Scientist: The target is an integrase DNA-binding domain-containing protein from Paraburkholderia.

Target sequence: MALTDVTIRNTKPGKKQQKLYNGGGLLLVTPTGSKRWIFKYRFAGKEKSLALGVYPDVPLADARKRRDDAREKLAAKH

Starting antibody Fv, numbered sequentially along each chain: VH: EVQLQESGPSLVKPSQTLSLTCSVTGVSIDVHEWNWIRKFPGNKFEYMGYIYILGGAYYNPSLKSRISFTRDTSKNQFYLKLNSVTTEDTATYYCAIQDLDIWGAGTTVTVSS VL: DVVMTQSPVSLPVSLGDQASISCRSSQSLVDYEGDSLLHWFLQKPGQSPKLLIYKASNRESGVPDRFSGSGSGTDFTFKISRVEAEDLGVYFCFQDLDEPFTFGGGTKLEIK

Predicted starting complex, target first:
Amino acid sequence: MALTDVTIRNTKPGKKQQKLYNGGGLLLVTPTGSKRWIFKYRFAGKEKSLALGVYPDVPLADARKRRDDAREKLAAKH
Amino acid sequence: EVQLQESGPSLVKPSQTLSLTCSVTGVSIDVHEWNWIRKFPGNKFEYMGYIYILGGAYYNPSLKSRISFTRDTSKNQFYLKLNSVTTEDTATYYCAIQDLDIWGAGTTVTVSS
Amino acid sequence: DVVMTQSPVSLPVSLGDQASISCRSSQSLVDYEGDSLLHWFLQKPGQSPKLLIYKASNRESGVPDRFSGSGSGTDFTFKISRVEAEDLGVYFCFQDLDEPFTFGGGTKLEIK
Repeated sequence: MALTDVTIRNTKPGKKQQKLYNGGGLLLVTPTGSKRWIFKYRFAGKEKSLALGVYPDVPLADARKRRDDAREKLAAKH
Repeated sequence: EVQLQESGPSLVKPSQTLSLTCSVTGVSIDVHEWNWIRKFPGNKFEYMGYIYILGGAYYNPSLKSRISFTRDTSKNQFYLKLNSVTTEDTATYYCAIQDLDIWGAGTTVTVSS
Repeated sequence: DVVMTQSPVSLPVSLGDQASISCRSSQSLVDYEGDSLLHWFLQKPGQSPKLLIYKASNRESGVPDRFSGSGSGTDFTFKISRVEAEDLGVYFCFQDLDEPFTFGGGTKLEIK
């Protein structure tokens, strides 16, 4: 199911870090309530994550563009 | 092999801006996140923040009004500016790659009249 | 901020002793995959920090097997099975689950 802005706004922090899928990327909701956009990738055989920004400073549409830009940048280096 | 090296002034006067450079070899800075960390006298570390892969940064809220990070991919360098320093900003400053498995050697900055 | 509490502050040992260091966090450090984002560093005098253990129990490449980490959630332990002279320095736990990321206060491992 596609992530929506309503779902993001209504997601409250819990005791553990939560994830919301964003089509090849993730929004992480931390116990303190920070909502971070991340992109997972593999480098030198290891799974890695990189940050794309924080919601709402980086809204959903911008996060999707940043995810696609990051994927392209990492692919061009490999 | 990836290497990081901090450079900048060793002495800064109170109320001035501290400017530091991290020079990176062995990897392009535009495909990783990059961190600034400082260690105060007394073995106390403070995580200062990191630079996102696409530009922009996360800053520790304790420093947010005074701190900025920038980078120059053509020089493979990234930078720290800390405004309005006081003696409490005296520390050894480190840059480090994304997962903190590679650090620079550190540069000690003293804030004193 | 997530508070990281290390004990002891100073740990005097004889060479060959076991050493055990505790780190407790004020919040769970468990990520969405079930890993605890708690890491252990050593800083020797005059050197940069060196990563020893990542995600609570994983030894970084090149780190001797006498170093180990255990625990999950909020309570973590770092152990050295047989202390060697090269192990002396200050050990720090560090969390990168929740921003701002935070370090423990350090444990100085020293010869008694």

Colleague: All structures and outcomes here are computed, and none has been checked by experiment.

Scientist: Heavy Tyr50 rests against target Ala51, and light Asp31 grazes target Gln17. How does heavy Y50H with light D31R change affinity?

Colleague: It probably lowers it. No reliable binding pose emerges, so the new contacts are unknown and either mutation could be responsible.

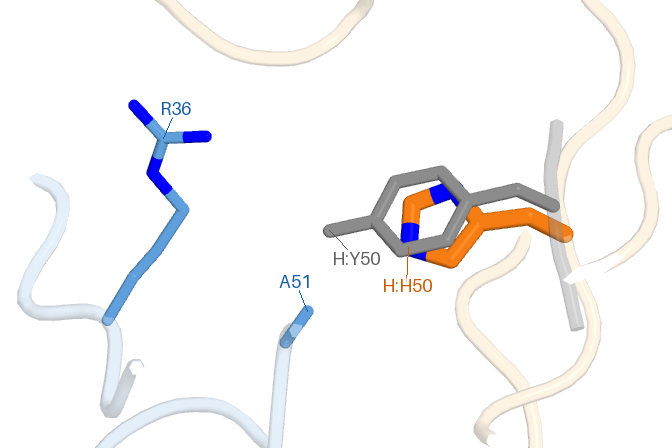
Heavy Y50H near target Arg36 and Ala51, with the old side chain gray, the new one orange and target residues blue. Throughout, dashed lines are the polar contacts of just the one model drawn; a bond that most other predictions lack is treated as absent in the text.

Scientist: Light Asp98, in CDR-L3, hydrogen-bonds to target Thr30 and Thr32. Is light D98E, paired with heavy Y50T at the Ala51 contact, a gain-of-affinity combination?

Colleague: No, predicted affinity falls. The pose is again uncertain, and this pair alone can't tell us why.

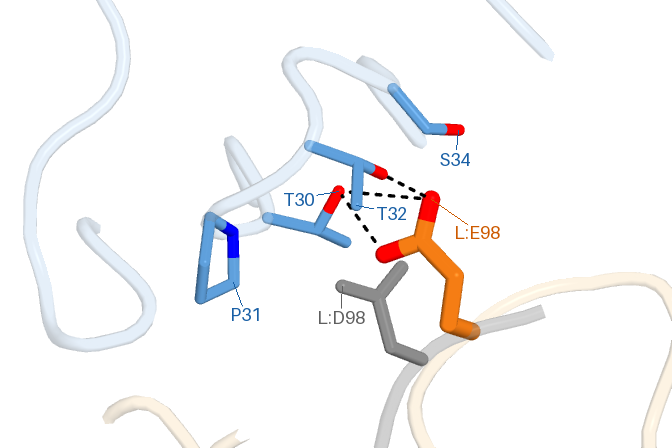
Light D98E beside target Thr30, Pro31 and Thr32.

Scientist: How does light D98E alone, at those same threonines, fare against the starting design?

Colleague: It is predicted to fare better and becomes the current lead. Glutamate keeps the hydrogen bonds, including one to the Thr32 backbone, and its extra carbon may let it reach them more comfortably. That points to heavy Y50T as the previous design's problem.

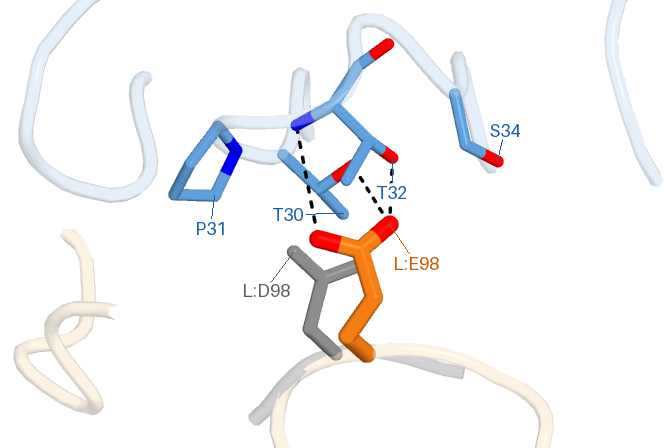
Light D98E with target Thr30, Thr32 and Ser34.

Scientist: Heavy Glu33 lies against target Leu50 and hydrogen-bonds to the Ala51 backbone. Is heavy E33V, with light E98T at the threonine contact, an upgrade?

Colleague: No, it's a large predicted downgrade, with no dependable pose. Valine's side chain cannot hydrogen-bond and threonine has much less reach than glutamate, so both anchors may suffer.

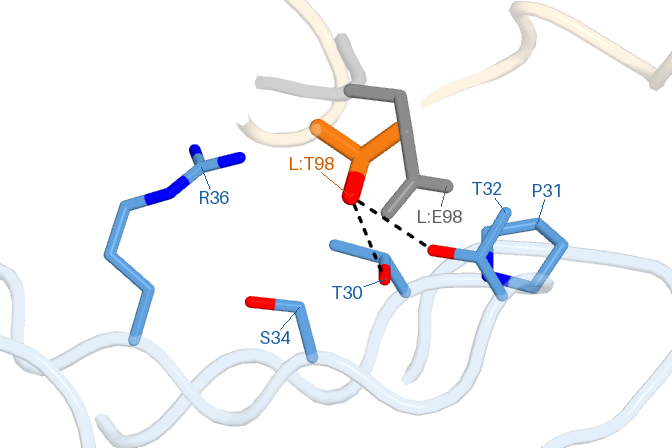
Light E98T near target Thr30, Thr32 and Arg36.

Scientist: In CDR-H1, heavy Asp30 forms a salt bridge with target Lys77, and heavy His32 touches target Phe43. Would heavy D30T/H32F, with light E98D at the threonines, compromise the hold?

Colleague: Yes, the predicted hold is far weaker and the pose unresolved. Removing the charge facing Lys77 could hurt, as could undoing the earlier gain, but the effects can't be separated.

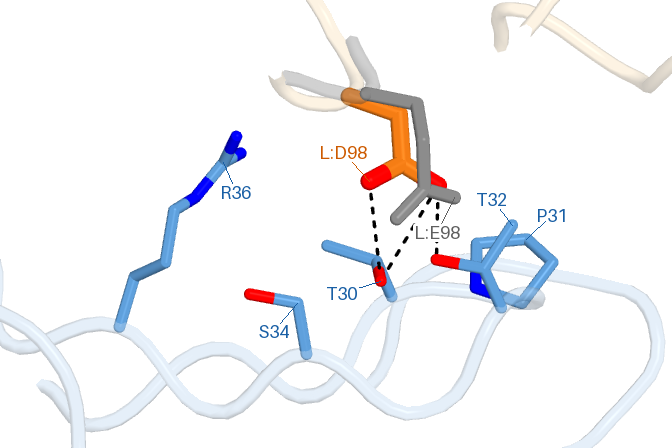
Light E98D near target Thr30, Thr32 and Arg36.

Scientist: Heavy Gln98 hydrogen-bonds to target Tyr41 and the Ser49 backbone. Light Leu97 touches target Pro31, and its backbone bonds to Arg36. With heavy His32 still on Phe43, how does heavy H32D/Q98S plus light L97F change affinity?

Colleague: It probably lowers it. Heavy Asp32 and Ser98 both engage target Lys48, and light Phe97 adds contact with Gln17. However, the glutamine's bonds disappear, and light Val30 loses target Lys16 and Gln17. Those losses may outweigh the gains.

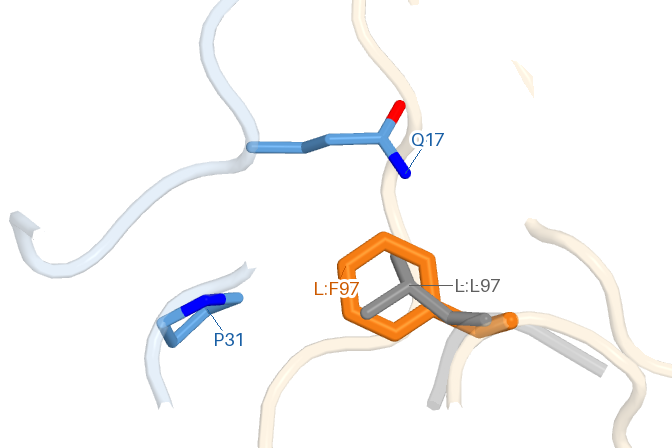
Light L97F beside target Gln17 and Pro31.

Scientist: Light Tyr32, in CDR-L1, nestles among target Gln17, Gln18, Lys19, Leu26 and Leu28, and hydrogen-bonds to Lys40. Does light Y32W, with heavy Y50P at Ala51, gain affinity?

Colleague: No, predicted affinity drops sharply, and the antibody has no convincing placement. Tryptophan may be too bulky for that site, while proline could distort the heavy chain's backbone.

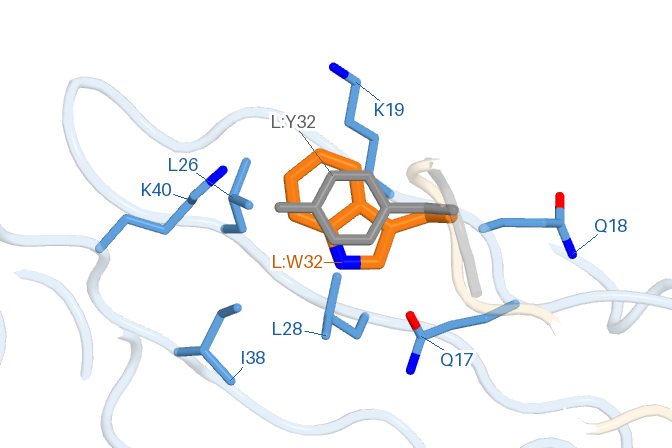
Light Y32W, laid onto the earlier pose, among target Gln17, Lys19, Leu26, Leu28 and Lys40.

Scientist: Heavy Leu54, in CDR-H2, lies on a target helix at Arg66, Asp69 and Ala70. How does heavy H32I/Y50E/L54W fare, given that it also changes the Phe43 and Ala51 contacts?

Colleague: Far worse in the prediction, with no trustworthy pose. Tryptophan might crowd the helix. Every design replacing heavy Tyr50 so far has also lost ground, though always with other mutations present.

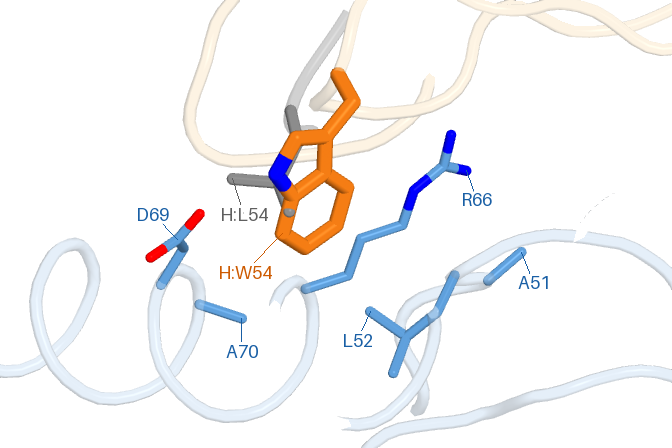
Heavy L54W near target Arg66, Asp69 and Ala70.

Scientist: Light Glu99 forms a salt bridge with target Arg36. Is light Y32E/E99L plus heavy L54F, which also changes the Leu26 and Leu28 contact and the helix contact, an upgrade?

Colleague: No, it's a steep predicted downgrade without a settled pose. Plausibly, a charge suits the target's leucines poorly, and leucine cannot replace the pairing with Arg36.

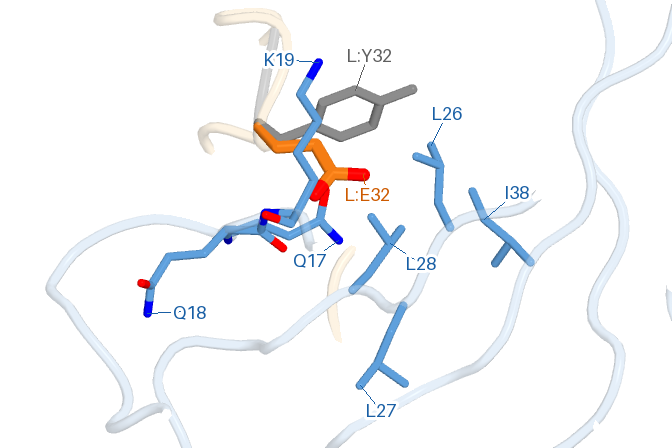
Light Y32E, laid onto the earlier pose, near target Lys19, Leu26 and Leu28.

Scientist: Heavy Tyr52 covers target Ala51 and Gly53. Would heavy Y52F, with light Y32L at the site by Leu26 and Lys40, compromise the hold?

Colleague: Yes, probably severely, and the pose is unreliable. The heavy mutation removes only a hydroxyl, whereas the light one removes both the ring and the group bonding to Lys40. I suspect the latter, though neither is isolated.

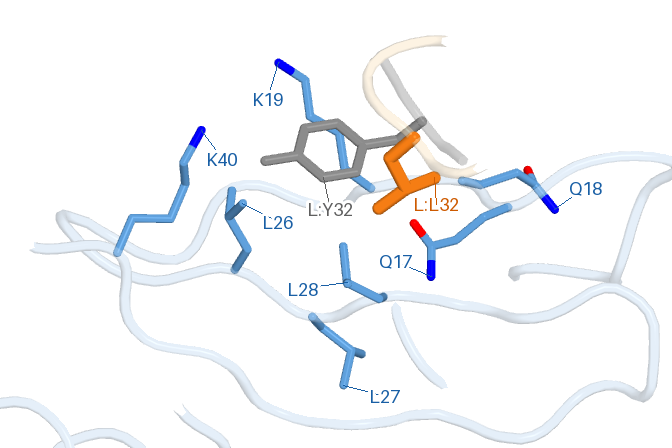
Light Y32L, laid onto the earlier pose, near target Leu26, Leu28 and Lys40.

Scientist: Heavy Ile53 sits against target Leu50, Lys73 and Leu74, next to heavy Leu54 on the helix. How does heavy I53D/L54P change affinity?

Colleague: It probably lowers it greatly, and no clear pose remains. Aspartate would bring charge to a largely hydrophobic patch, and proline may reshape the loop.

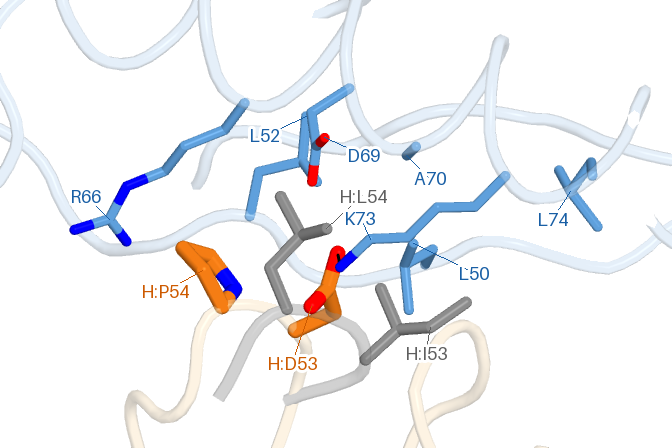
Heavy I53D/L54P near target Leu50, Arg66, Ala70, Lys73 and Leu74.

Scientist: Heavy Gln98 bonds to target Tyr41 and Ser49, light Ser28 skims target Lys15 and Pro31, and light Gly34 has no lasting contact. Does heavy Q98K with light S28G/G34D gain affinity?

Colleague: Yes, predicted affinity improves, and all three carry forward. Heavy Lys98 only brushes Ser49, and light Gly28 only brushes Pro31. Light Asp34, however, forms a salt bridge with target Lys16, and light Tyr32 gains a backbone-to-backbone bond with Gln17. Firmer CDR-L1 anchoring may explain it, though no single mutation can take the credit.

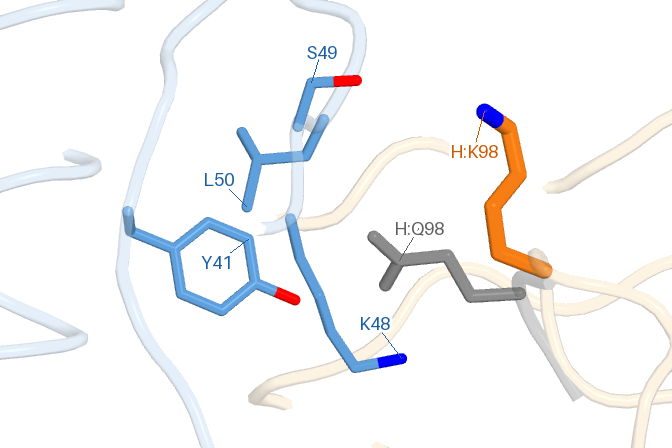
Heavy Q98K near target Tyr41, Lys48 and Ser49.

Scientist: Heavy Glu33 contacts target Leu50 and Ala51. Light Val30 touches target Lys16 and pairs with the Gln17 backbone. How does heavy E33D with light V30Y fare against the current lead?

Colleague: It is predicted to fare better and takes over as the current lead. Heavy Asp33 keeps its bond to the Ala51 backbone, and light Tyr30 keeps the Gln17 pairing. Elsewhere, heavy Asp30 gains a salt bridge with Lys73, and heavy Val2 and Val27 reach Phe43. The shorter acid may let the heavy chain settle differently, but either mutation could contribute.

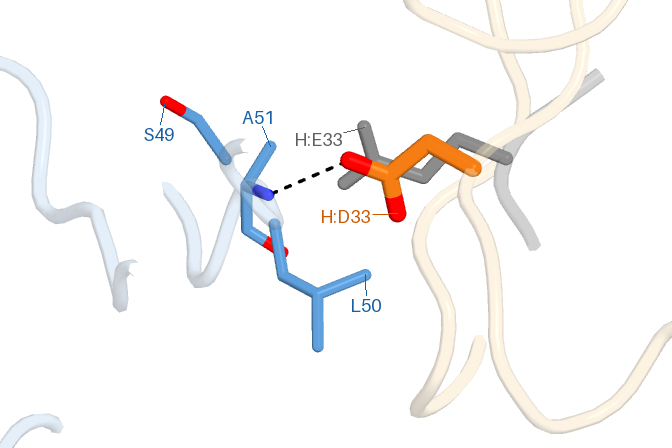
Heavy E33D beside target Ser49, Leu50 and Ala51.

Scientist: Heavy Ile97 just reaches target Lys48, and light Leu97 contacts target Gln17, Pro31 and Arg36. Is heavy I97V with light L97F an upgrade?

Colleague: No, it's a large predicted downgrade. Both new residues keep those contacts, but light Glu99 loses its salt bridge with Arg36, and light Tyr32 loses its backbone pairing with Gln17. The bulkier ring may displace the light chain's loops. Both designs containing it lose ground, although neither isolates it.

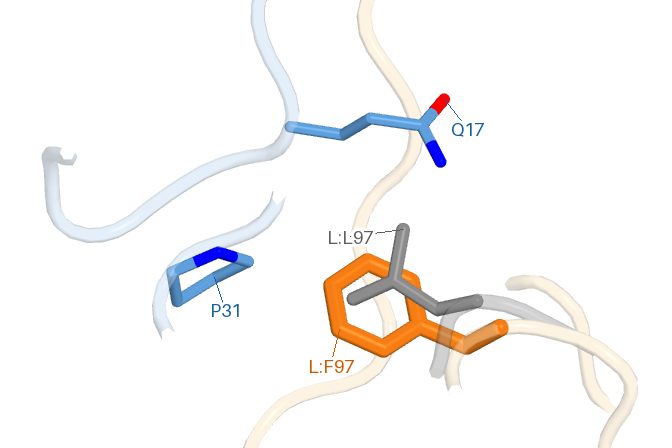
Light L97F against target Gln17 and Pro31.

Scientist: Light Glu98 still bonds to target Thr30 and Thr32. Would light E98D alone compromise the hold?

Colleague: Yes, the predicted hold weakens. Aspartate makes the same contacts, so they don't explain the difference. The result matches the earlier swap in the other direction, suggesting that the longer side chain fits better.

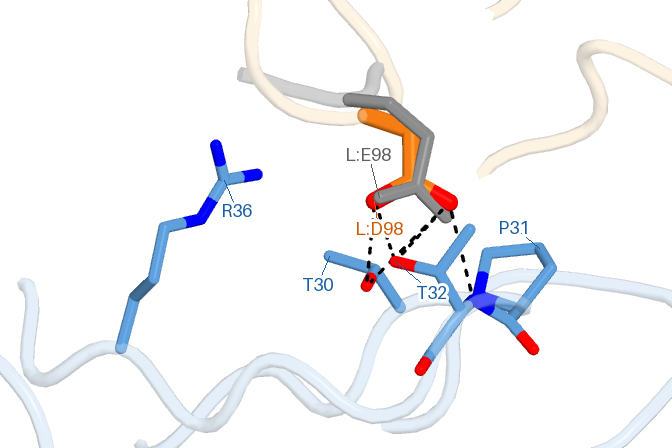
Light E98D beside target Thr30, Pro31 and Thr32.

Scientist: Back at light Leu97, with its Gln17, Pro31 and Arg36 contacts, how does L97I alone change affinity?

Colleague: It probably leaves it about unchanged, so the current lead stays. Isoleucine keeps Gln17 but gives up Pro31 and the backbone bond to Arg36. Those contacts seem dispensable with a side chain of similar size.

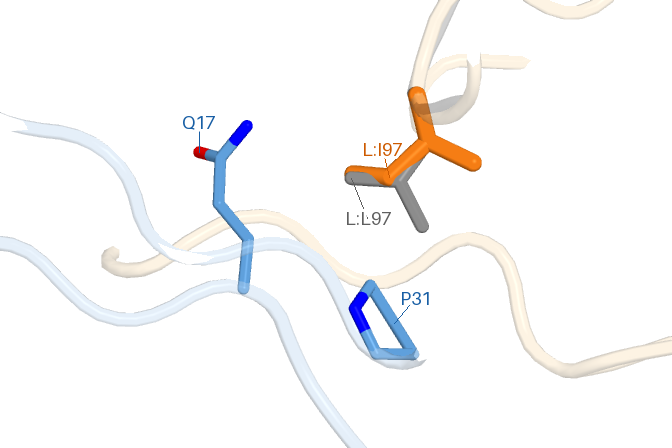
Light L97I near target Gln17 and Pro31.

Scientist: Heavy His32 now hydrogen-bonds to target Tyr41 and touches Phe43, while heavy Tyr52 covers Ala51 and Gly53. Is heavy H32D/Y52R a gain-of-affinity pair?

Colleague: Yes, predicted affinity improves, and both are kept. Heavy Asp32 trades the aromatic contacts for a salt bridge with target Lys48. Heavy Arg52 stretches along Ala51, Leu52 and Gly53. Charge pairing and wider coverage of that strand may both help. H32D also appeared in an earlier losing design, so its effect probably depends on the accompanying mutations.

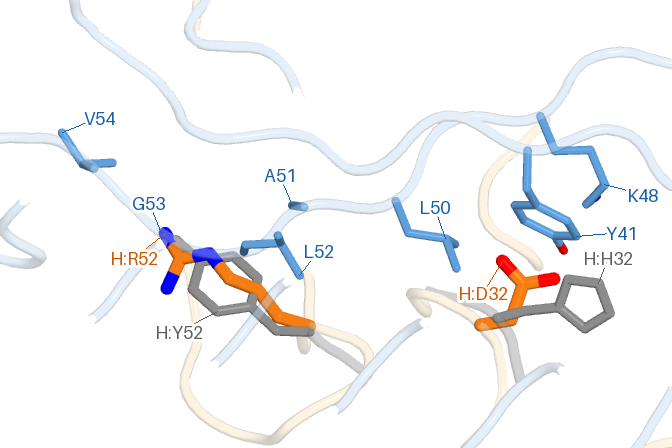
Heavy H32D/Y52R near target Tyr41, Lys48, Ala51, Leu52 and Gly53.

Scientist: Which design is best overall?

Colleague: That last one, which carries heavy H32D/E33D/Y52R/Q98K and light S28G/V30Y/G34D/D98E. It is predicted to bind far better than the starting design, and its modelled interface is confident.

Final sequence: VH: EVQLQESGPSLVKPSQTLSLTCSVTGVSIDVDDWNWIRKFPGNKFEYMGYIRILGGAYYNPSLKSRISFTRDTSKNQFYLKLNSVTTEDTATYYCAIKDLDIWGAGTTVTVSS VL: DVVMTQSPVSLPVSLGDQASISCRSSQGLYDYEDDSLLHWFLQKPGQSPKLLIYKASNRESGVPDRFSGSGSGTDFTFKISRVEAEDLGVYFCFQDLEEPFTFGGGTKLEIK

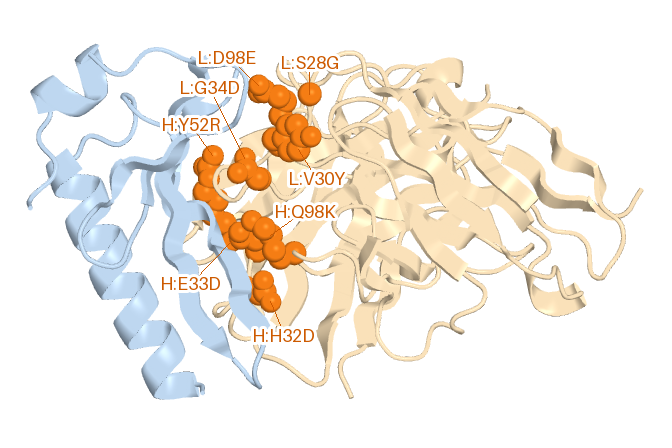
The final complex, with the target pale blue, the binder pale orange and side chains that differ from the start as orange spheres.

Scientist: So what does this target want from a binder?

Colleague: The predictions favor acids facing its basic residues: heavy Asp30 at Lys73 and Lys77, heavy Asp32 and Asp99 at Lys48, light Asp34 at Lys16, and light Glu99 at Arg36. Length matters too. The clearest evidence is for glutamate over aspartate at light 98, facing target Thr30 and Thr32. At heavy 33, a short acid can hold the target's Ala51 backbone.

They also favor keeping light Tyr32 against target Leu26, Leu28 and Lys40, heavy Tyr50 on Ala51, and hydrophobic heavy Ile53 and Leu54 against the helix. Heavy 52 accommodates a long arginine, and light 97 accepts leucine or isoleucine.

They argue against replacing those two tyrosines, removing the anchoring acids, introducing proline into CDR-H2, or putting large rings at heavy 54 or light 97. Those warnings come from combined mutations, so each is less certain than the preference at light 98.